# Editing a helical minibinder against a bacterial SH3 domain

The starting design was a 71-residue minibinder with two main helices, and it had no dependable predicted placement on its target, a bacterial SH3 domain from *Micromonospora narathiwatensis*.

Target sequence: MPNLDDGYDSVLGAGSTGLALRTGPHVSCGLILRIPEGRIVGLQCYQQGDVVNQVPTWSAVNFQGNPGWVSDAYLKRGGSYDYCGDEGW

Starting design: NNSENLSPADAAKDARILQNLAFLREDLRELSAIVAAGGGGLSPERIRLWFEDIRNAMIHFTRKYIALRAR

Computed backbone of the complex, before any changes:
Amino acid sequence: MPNLDDGYDSVLGAGSTGLALRTGPHVSCGLILRIPEGRIVGLQCYQQGDVVNQVPTWSAVNFQGNPGWVSDAYLKRGGSYDYCGDEGW
Amino acid sequence: NNSENLSPADAAKDARILQNLAFLREDLRELSAIVAAGGGGLSPERIRLWFEDIRNAMIHFTRKYIALRAR
């Protein structure tokens, strides 16, 4: 069961490719897996990272027990609104 | 008894729980409409996983709502 303590969001606009779950909030970070369109992730916090589709923020999420980072550009409700702070992400 | 006299921090948590339940209701309506329109090109398994995700999230936030009210 995903950890939803700080809320949830769903993948929207990623198409058949899916939304990359990465090791950090940059497109150069390692790809863990791709989350299919419509799936739900548990939100933890957000941080600035690489700009994707004019969106400069990424959310730390959990998908099926896999922690990682996704661009907020493809989260239906914009991802987490809780800033990760200077540490603990 | 009535647990609606929440601290400011607990009132913020309550509002987030209710907001997420409202979002889940919207997600369910949208997915149901996609299914009624022929599935939108999605496989039956993808549709099933989408409903399962919504169901599990609804259970999660409903349990948090009840727990907050029980305090």

All structures and binding outcomes were computed, and none came from measurement. At each step, edits were applied to the best design so far, called the reference, and the variant was compared with it.

## Step 1: F23W

On this prediction, F23W would make binding much stronger. The previously unplaced binder settled with W23, in helix 1, lying against target Y8 and R77 and hydrogen bonding to both through its backbone. The larger indole ring plausibly offered more surface to the tyrosine and arginine. This variant became the reference.

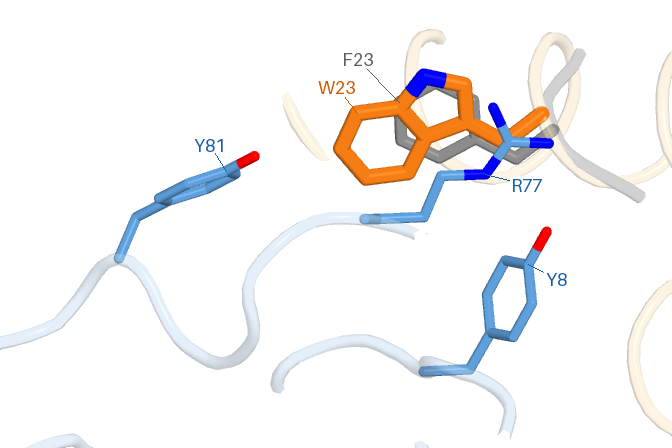
F23W beside target Y8, R77 and Y81, with the old side chain in gray, the new one in orange and target residues in blue. Each close-up shows one of several predicted models, with close polar atoms joined by dashes; the description keeps to bonds found in a majority of the models.

## Step 2: L24S/L49E/A57L/H60Y

With L24S/L49E/A57L/H60Y, the modelled binder held the target far less firmly. In the reference, L24 in helix 1 rested on target Y8, and H60 in helix 2 engaged target L4 and D5. Binder L49 and A57 made only glancing contact. The variant could not be placed reliably, perhaps because serine removed nonpolar surface or the larger residues crowded target L4.

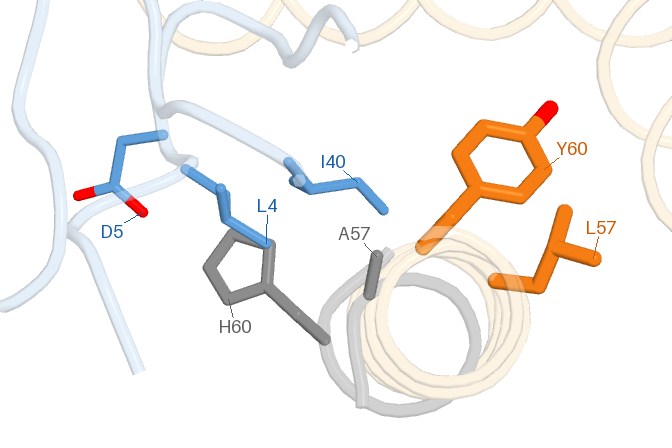
H60Y and A57L overlaid on the reference pose, near target L4, D5 and I40.

## Step 3: R16V/Q19N/D53N/A57G

The R16V/Q19N/D53N/A57G variant looked like a much worse binder than the reference in the prediction, and had no settled placement. Binder R16 in helix 1 and D53 in helix 2 had formed salt bridges with target D82 and R39, respectively, whereas Q19 and A57 had little or no contact. Both charges were removed, and glycine may also have destabilized helix 2.

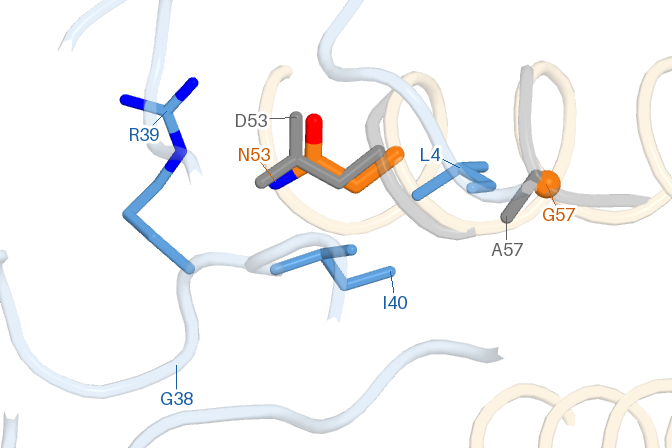
D53N and A57G overlaid on the reference pose, near target L4, R39 and I40.

## Step 4: N20Q/V35A/R46E/W50R

In silico, the N20Q/V35A/R46E/W50R variant's affinity improved greatly over the reference. In helix 1, Q20 kept the asparagine's packing on target Y8 and its hydrogen bond to that residue's backbone, while position 35 stayed out of contact. In helix 2, E46 gave up a faint contact with target E37. Where W50 had only grazed target G38, R50 packed against it and hydrogen bonded to the backbone of target E37.

Elsewhere, binder L49 settled onto target R39, and binder K64 lost its salt bridge with target D5. Arginine's long reach and hydrogen bond donors made R50 a plausible contributor, although this step did not separate the four edits. All were carried forward in the new reference.

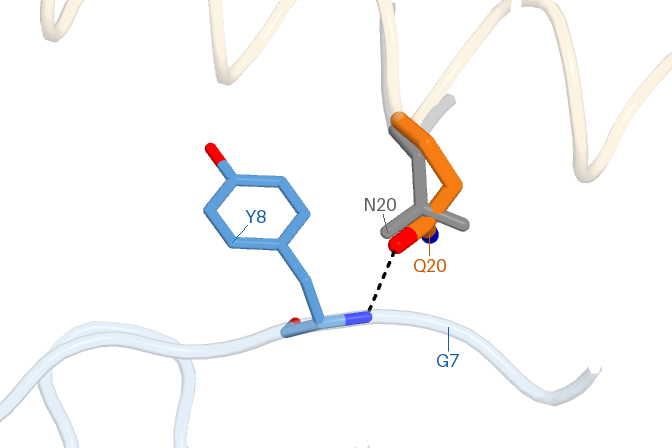
N20Q beside target G7 and Y8.

## Step 5: E26W/E30Q/R50Q/H60F

The binder bearing E26W/E30Q/R50Q/H60F was predicted to underperform the reference by a wide margin. Helix 1 lost the salt bridges from E26 to target R77 and from E30 to target K76, along with the backbone hydrogen bonds of W23. Binder Q50 and F60 still packed against the target but no longer hydrogen bonded to its E37 and D5. Packing apparently could not replace these polar contacts.

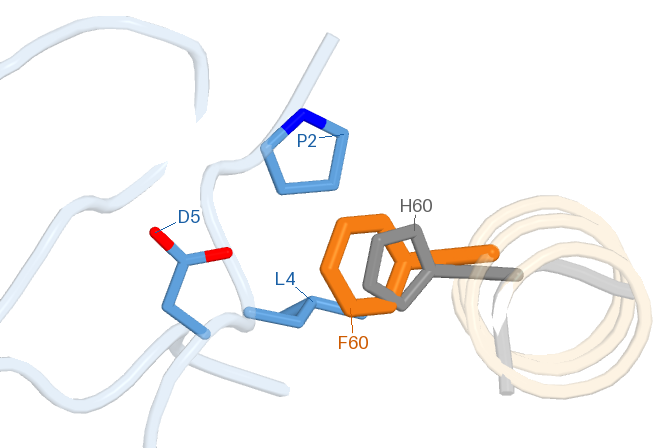
H60F beside target P2, L4 and D5.

## Step 6: E30W

The computed binding verdict for E30W was a sharp worsening. Binder E30 had paired with target K76, and with a bulky, neutral tryptophan there, no reliable pose emerged. This single edit suggested that an acid opposite the lysine helped to hold helix 1 in place.

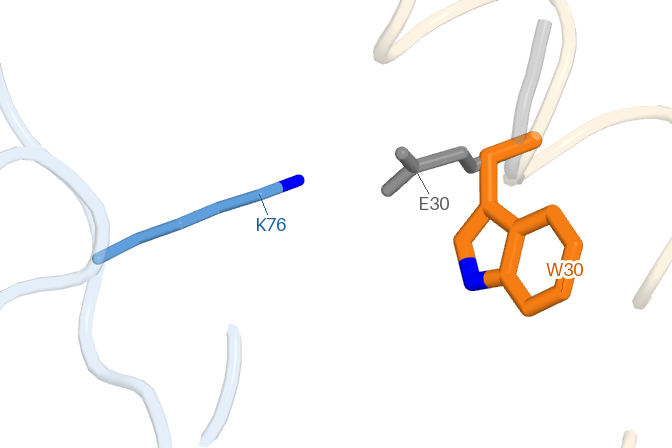
E30W overlaid on the reference pose, beside target K76.

## Step 7: E30R/L49M/I54T/K64R

On this prediction, E30R/L49M/I54T/K64R would make binding much weaker. The variant's placement was uncertain. Reversing the charge opposite target K76 was a likely cause, but the helix 2 edits also altered residues that had met target R39, I40 and D5.

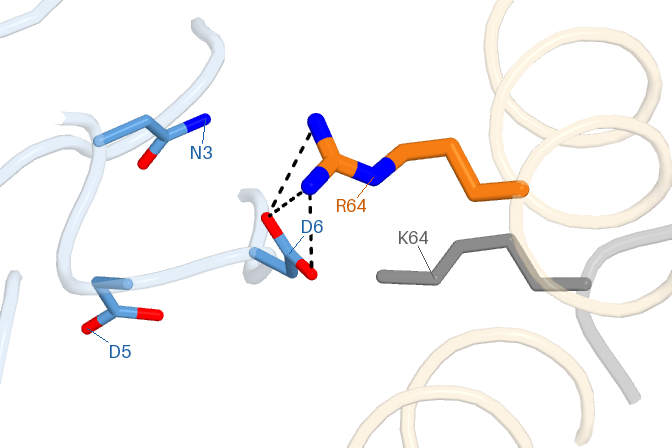
K64R beside target N3, D5 and D6.

## Step 8: D53R

With D53R, the binder was predicted to hold the target far less firmly, and it lacked a well-defined pose. Binder D53 had packed against target R39 and I40, forming a salt bridge with the first and a hydrogen bond to the backbone of the second. Arginine probably repelled R39 and could not take over the aspartate's hydrogen bond.

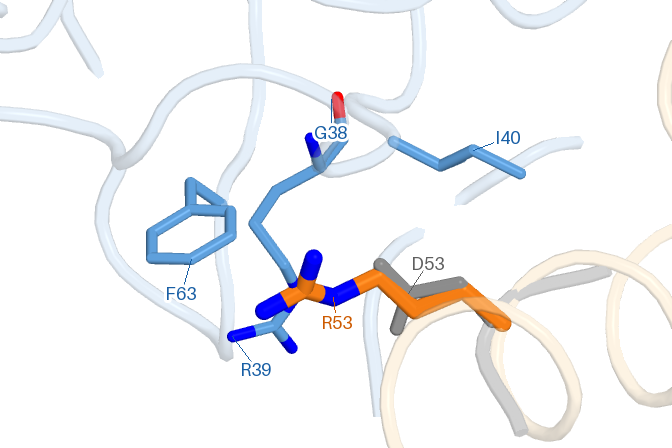
D53R overlaid on the reference pose, near target G38, R39, I40 and F63.

## Step 9: R50S

The modelled R50S variant looked like a worse binder than the reference. Serine only brushed target G38 and R39, and the hydrogen bond to the target E37 backbone disappeared, presumably because the side chain was too short. A new hydrogen bond from binder R16 to the target D6 backbone did not make up the difference.

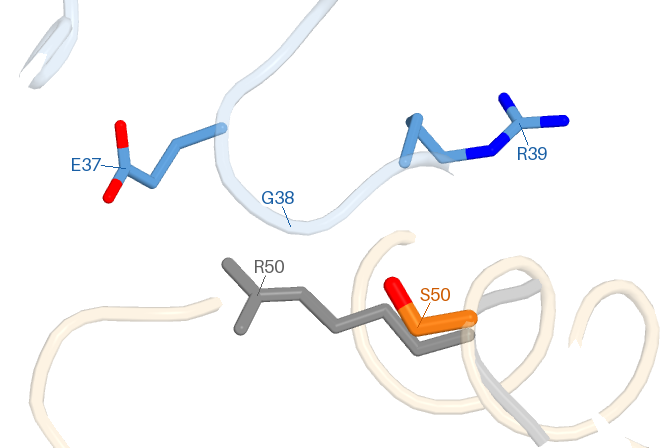
R50S beside target E37, G38 and R39.

## Step 10: Q20M/W23K/I54W/H60L

In silico, the Q20M/W23K/I54W/H60L variant's affinity declined steeply relative to the reference. The binder sat differently, with M20 against target R77, L60 against target D5 and D6, and neither K23 nor W54 in lasting contact. Replacing two residues that had held target Y8 may have released the earlier pose.

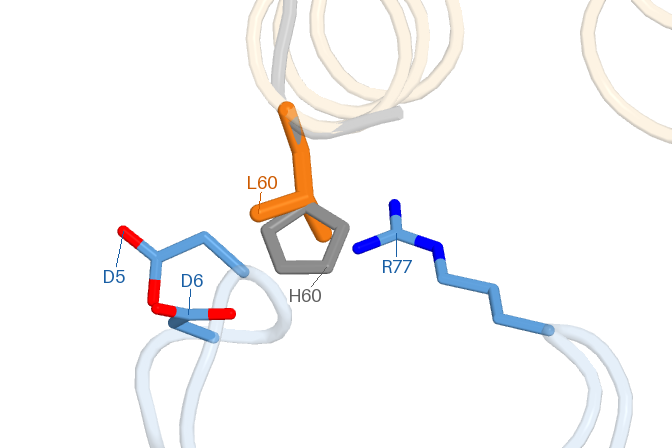
H60L near target D5, D6 and R77, with the reference binder overlaid on the variant's pose.

## Step 11: E30I/L49R/D53E/F61M

The binder bearing E30I/L49R/D53E/F61M fell far short of the reference in the prediction. Its pose shifted, and I30 could not form a salt bridge with target K76. Binder E53 still paired with target R39, but traded the hydrogen bond to the target I40 backbone for one to target Q64. Binder R49 and R50 both lay near target R39, probably an unfavorable gathering of positive charge. In addition, M61 in helix 2 lost target L4, and binder W23 lost target Y8.

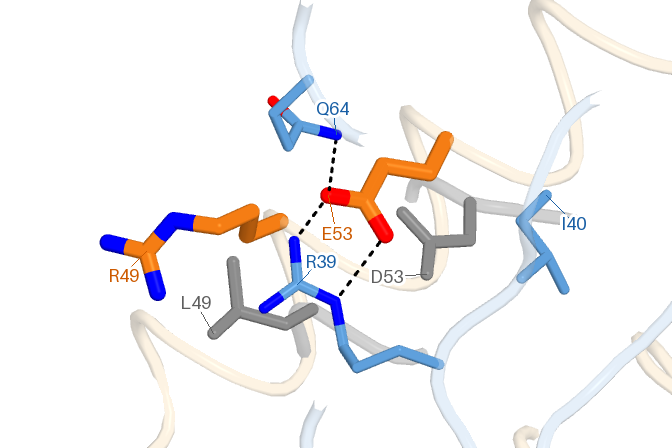
D53E and L49R beside target R39, I40 and Q64.

## Step 12: F61L

The computed verdict for F61L was that binding stayed about steady. Binder F61 had covered target L4, G7 and Y8, whereas leucine reached only Y8, and binder W23 lost its Y8 contacts. Meanwhile, binder R16 switched its salt bridge from target D82 to D6 and leaned on target Y81, and binder Q20 gained target G7. These gains may have offset the losses. The edit was not carried forward.

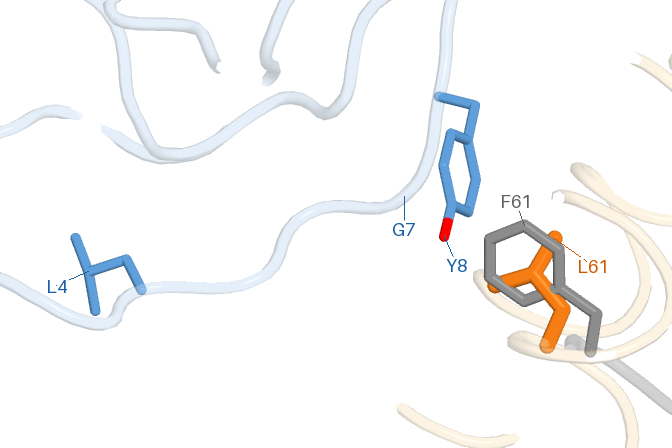
F61L beside target L4, G7 and Y8.

## Step 13: L24E/E26L/I54T/H60F

On this prediction, L24E/E26L/I54T/H60F would weaken binding greatly. The binder adopted another pose, with positions 24, 26 and 54 out of steady contact and F60 against target D5, D6, R77 and Y81. Putting a charge beside target Y8 and removing an acid opposite target R77 plausibly disfavored the earlier arrangement.

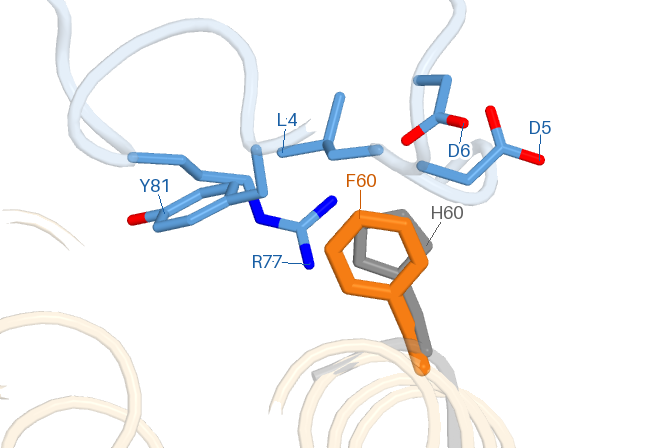
H60F near target L4, D5, D6, R77 and Y81, with the reference binder overlaid on the variant's pose.

## Step 14: K64A

With K64A, the modelled binder held the target much less firmly and could no longer be placed with confidence. K64, late in helix 2, had hydrogen bonded to the backbone of target D5, which an alanine side chain cannot do. Its positive charge may also have suited this acidic loop.

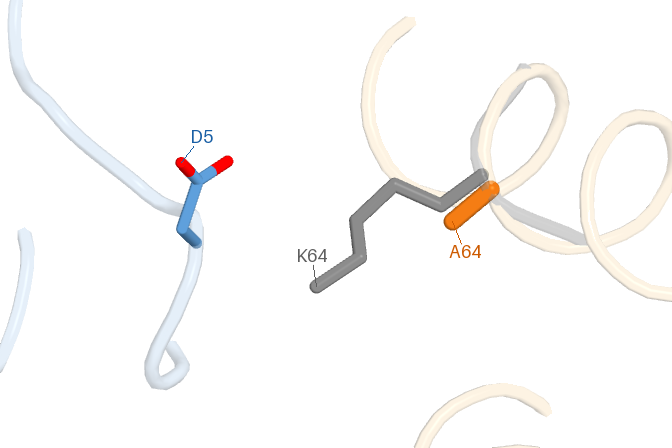
K64A overlaid on the reference pose, beside target D5.

## Step 15: I54F

The I54F variant looked, in the prediction, like a worse binder than the reference. I54 in helix 2 had only skimmed target I40, whereas phenylalanine packed against target Y8, S10 and I40. The added contacts did not explain the decline.

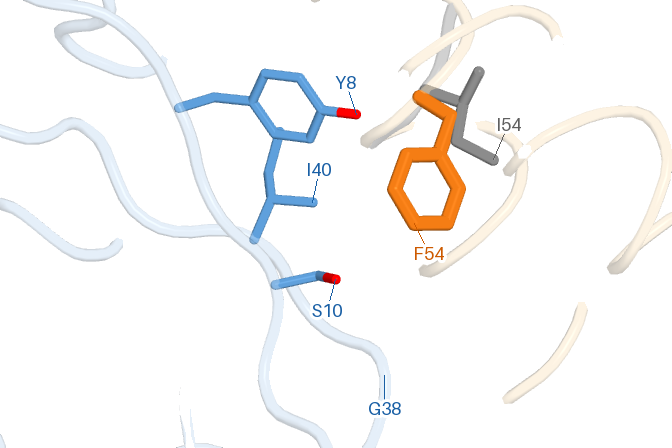
I54F beside target Y8, S10, G38 and I40.

## Step 16: L24M

In silico, the L24M variant's affinity fell far below that of the reference. Methionine still lay against target Y8, but the hydrogen bond from its backbone to Y8 was absent, as was that between binder H60 and target D5. Binder R16 moved from target D82 to D6, and binder Q20 gained target G7. Those two shifts had also occurred with F61L at no net cost, so branched leucine may have mattered by seating the binder more precisely on Y8.

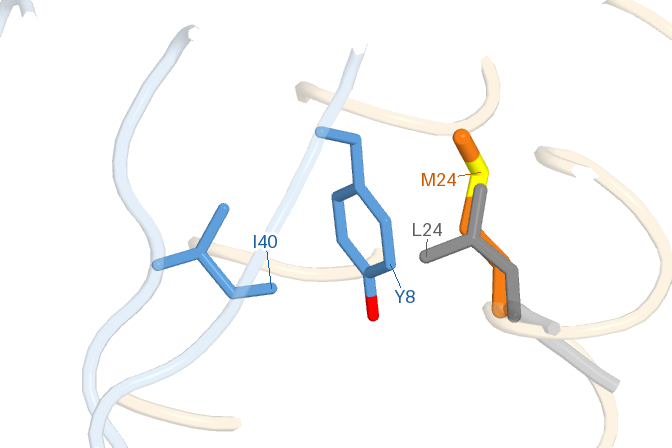
L24M beside target Y8 and I40.

## The final design

The best design was the step 4 variant, N20Q/F23W/V35A/R46E/W50R relative to the start. It was predicted to bind far better than the starting design, with a confidently modelled interface.

Final design: NNSENLSPADAAKDARILQQLAWLREDLRELSAIAAAGGGGLSPEEIRLRFEDIRNAMIHFTRKYIALRAR

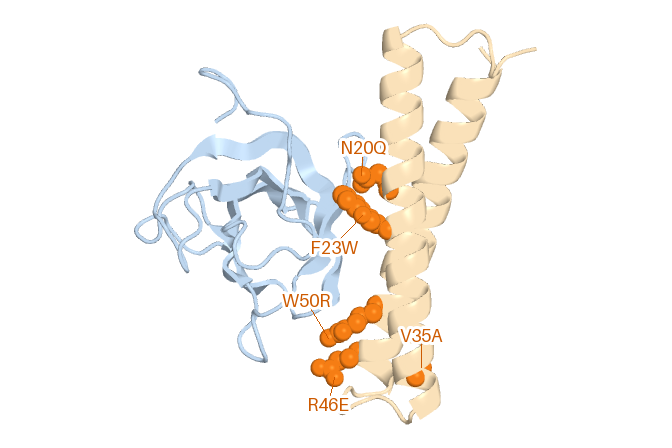
The final complex, with the target in pale blue, the binder in pale orange and side chains that differ from the start as orange spheres.

## What this target wants from a binder

On helix 1, the predictions favored Q20, W23 and L24 around target Y8, a strand residue. Single edits supported tryptophan over phenylalanine at 23 and leucine over methionine at 24. Next to these, the binder's acidic E26, D27 and E30 met the target's basic loop residues K76 and R77, although only E30 was edited alone.

On helix 2, they favored aspartate at 53, facing target R39 and I40, and a long hydrogen bond donor, arginine, at 50 to reach the target E37 backbone. Binder L49 added packing on R39. Binder H60 and K64 supplied hydrogen bonds to target D5, while position 61 accepted either phenylalanine or leucine.

The predictions argued against replacing the acids at binder positions 30 and 53, shortening the side chains at 50 and 64, or putting an aromatic ring at 54. Matched charges and well-placed hydrogen bonds appeared to count for more than added packing alone.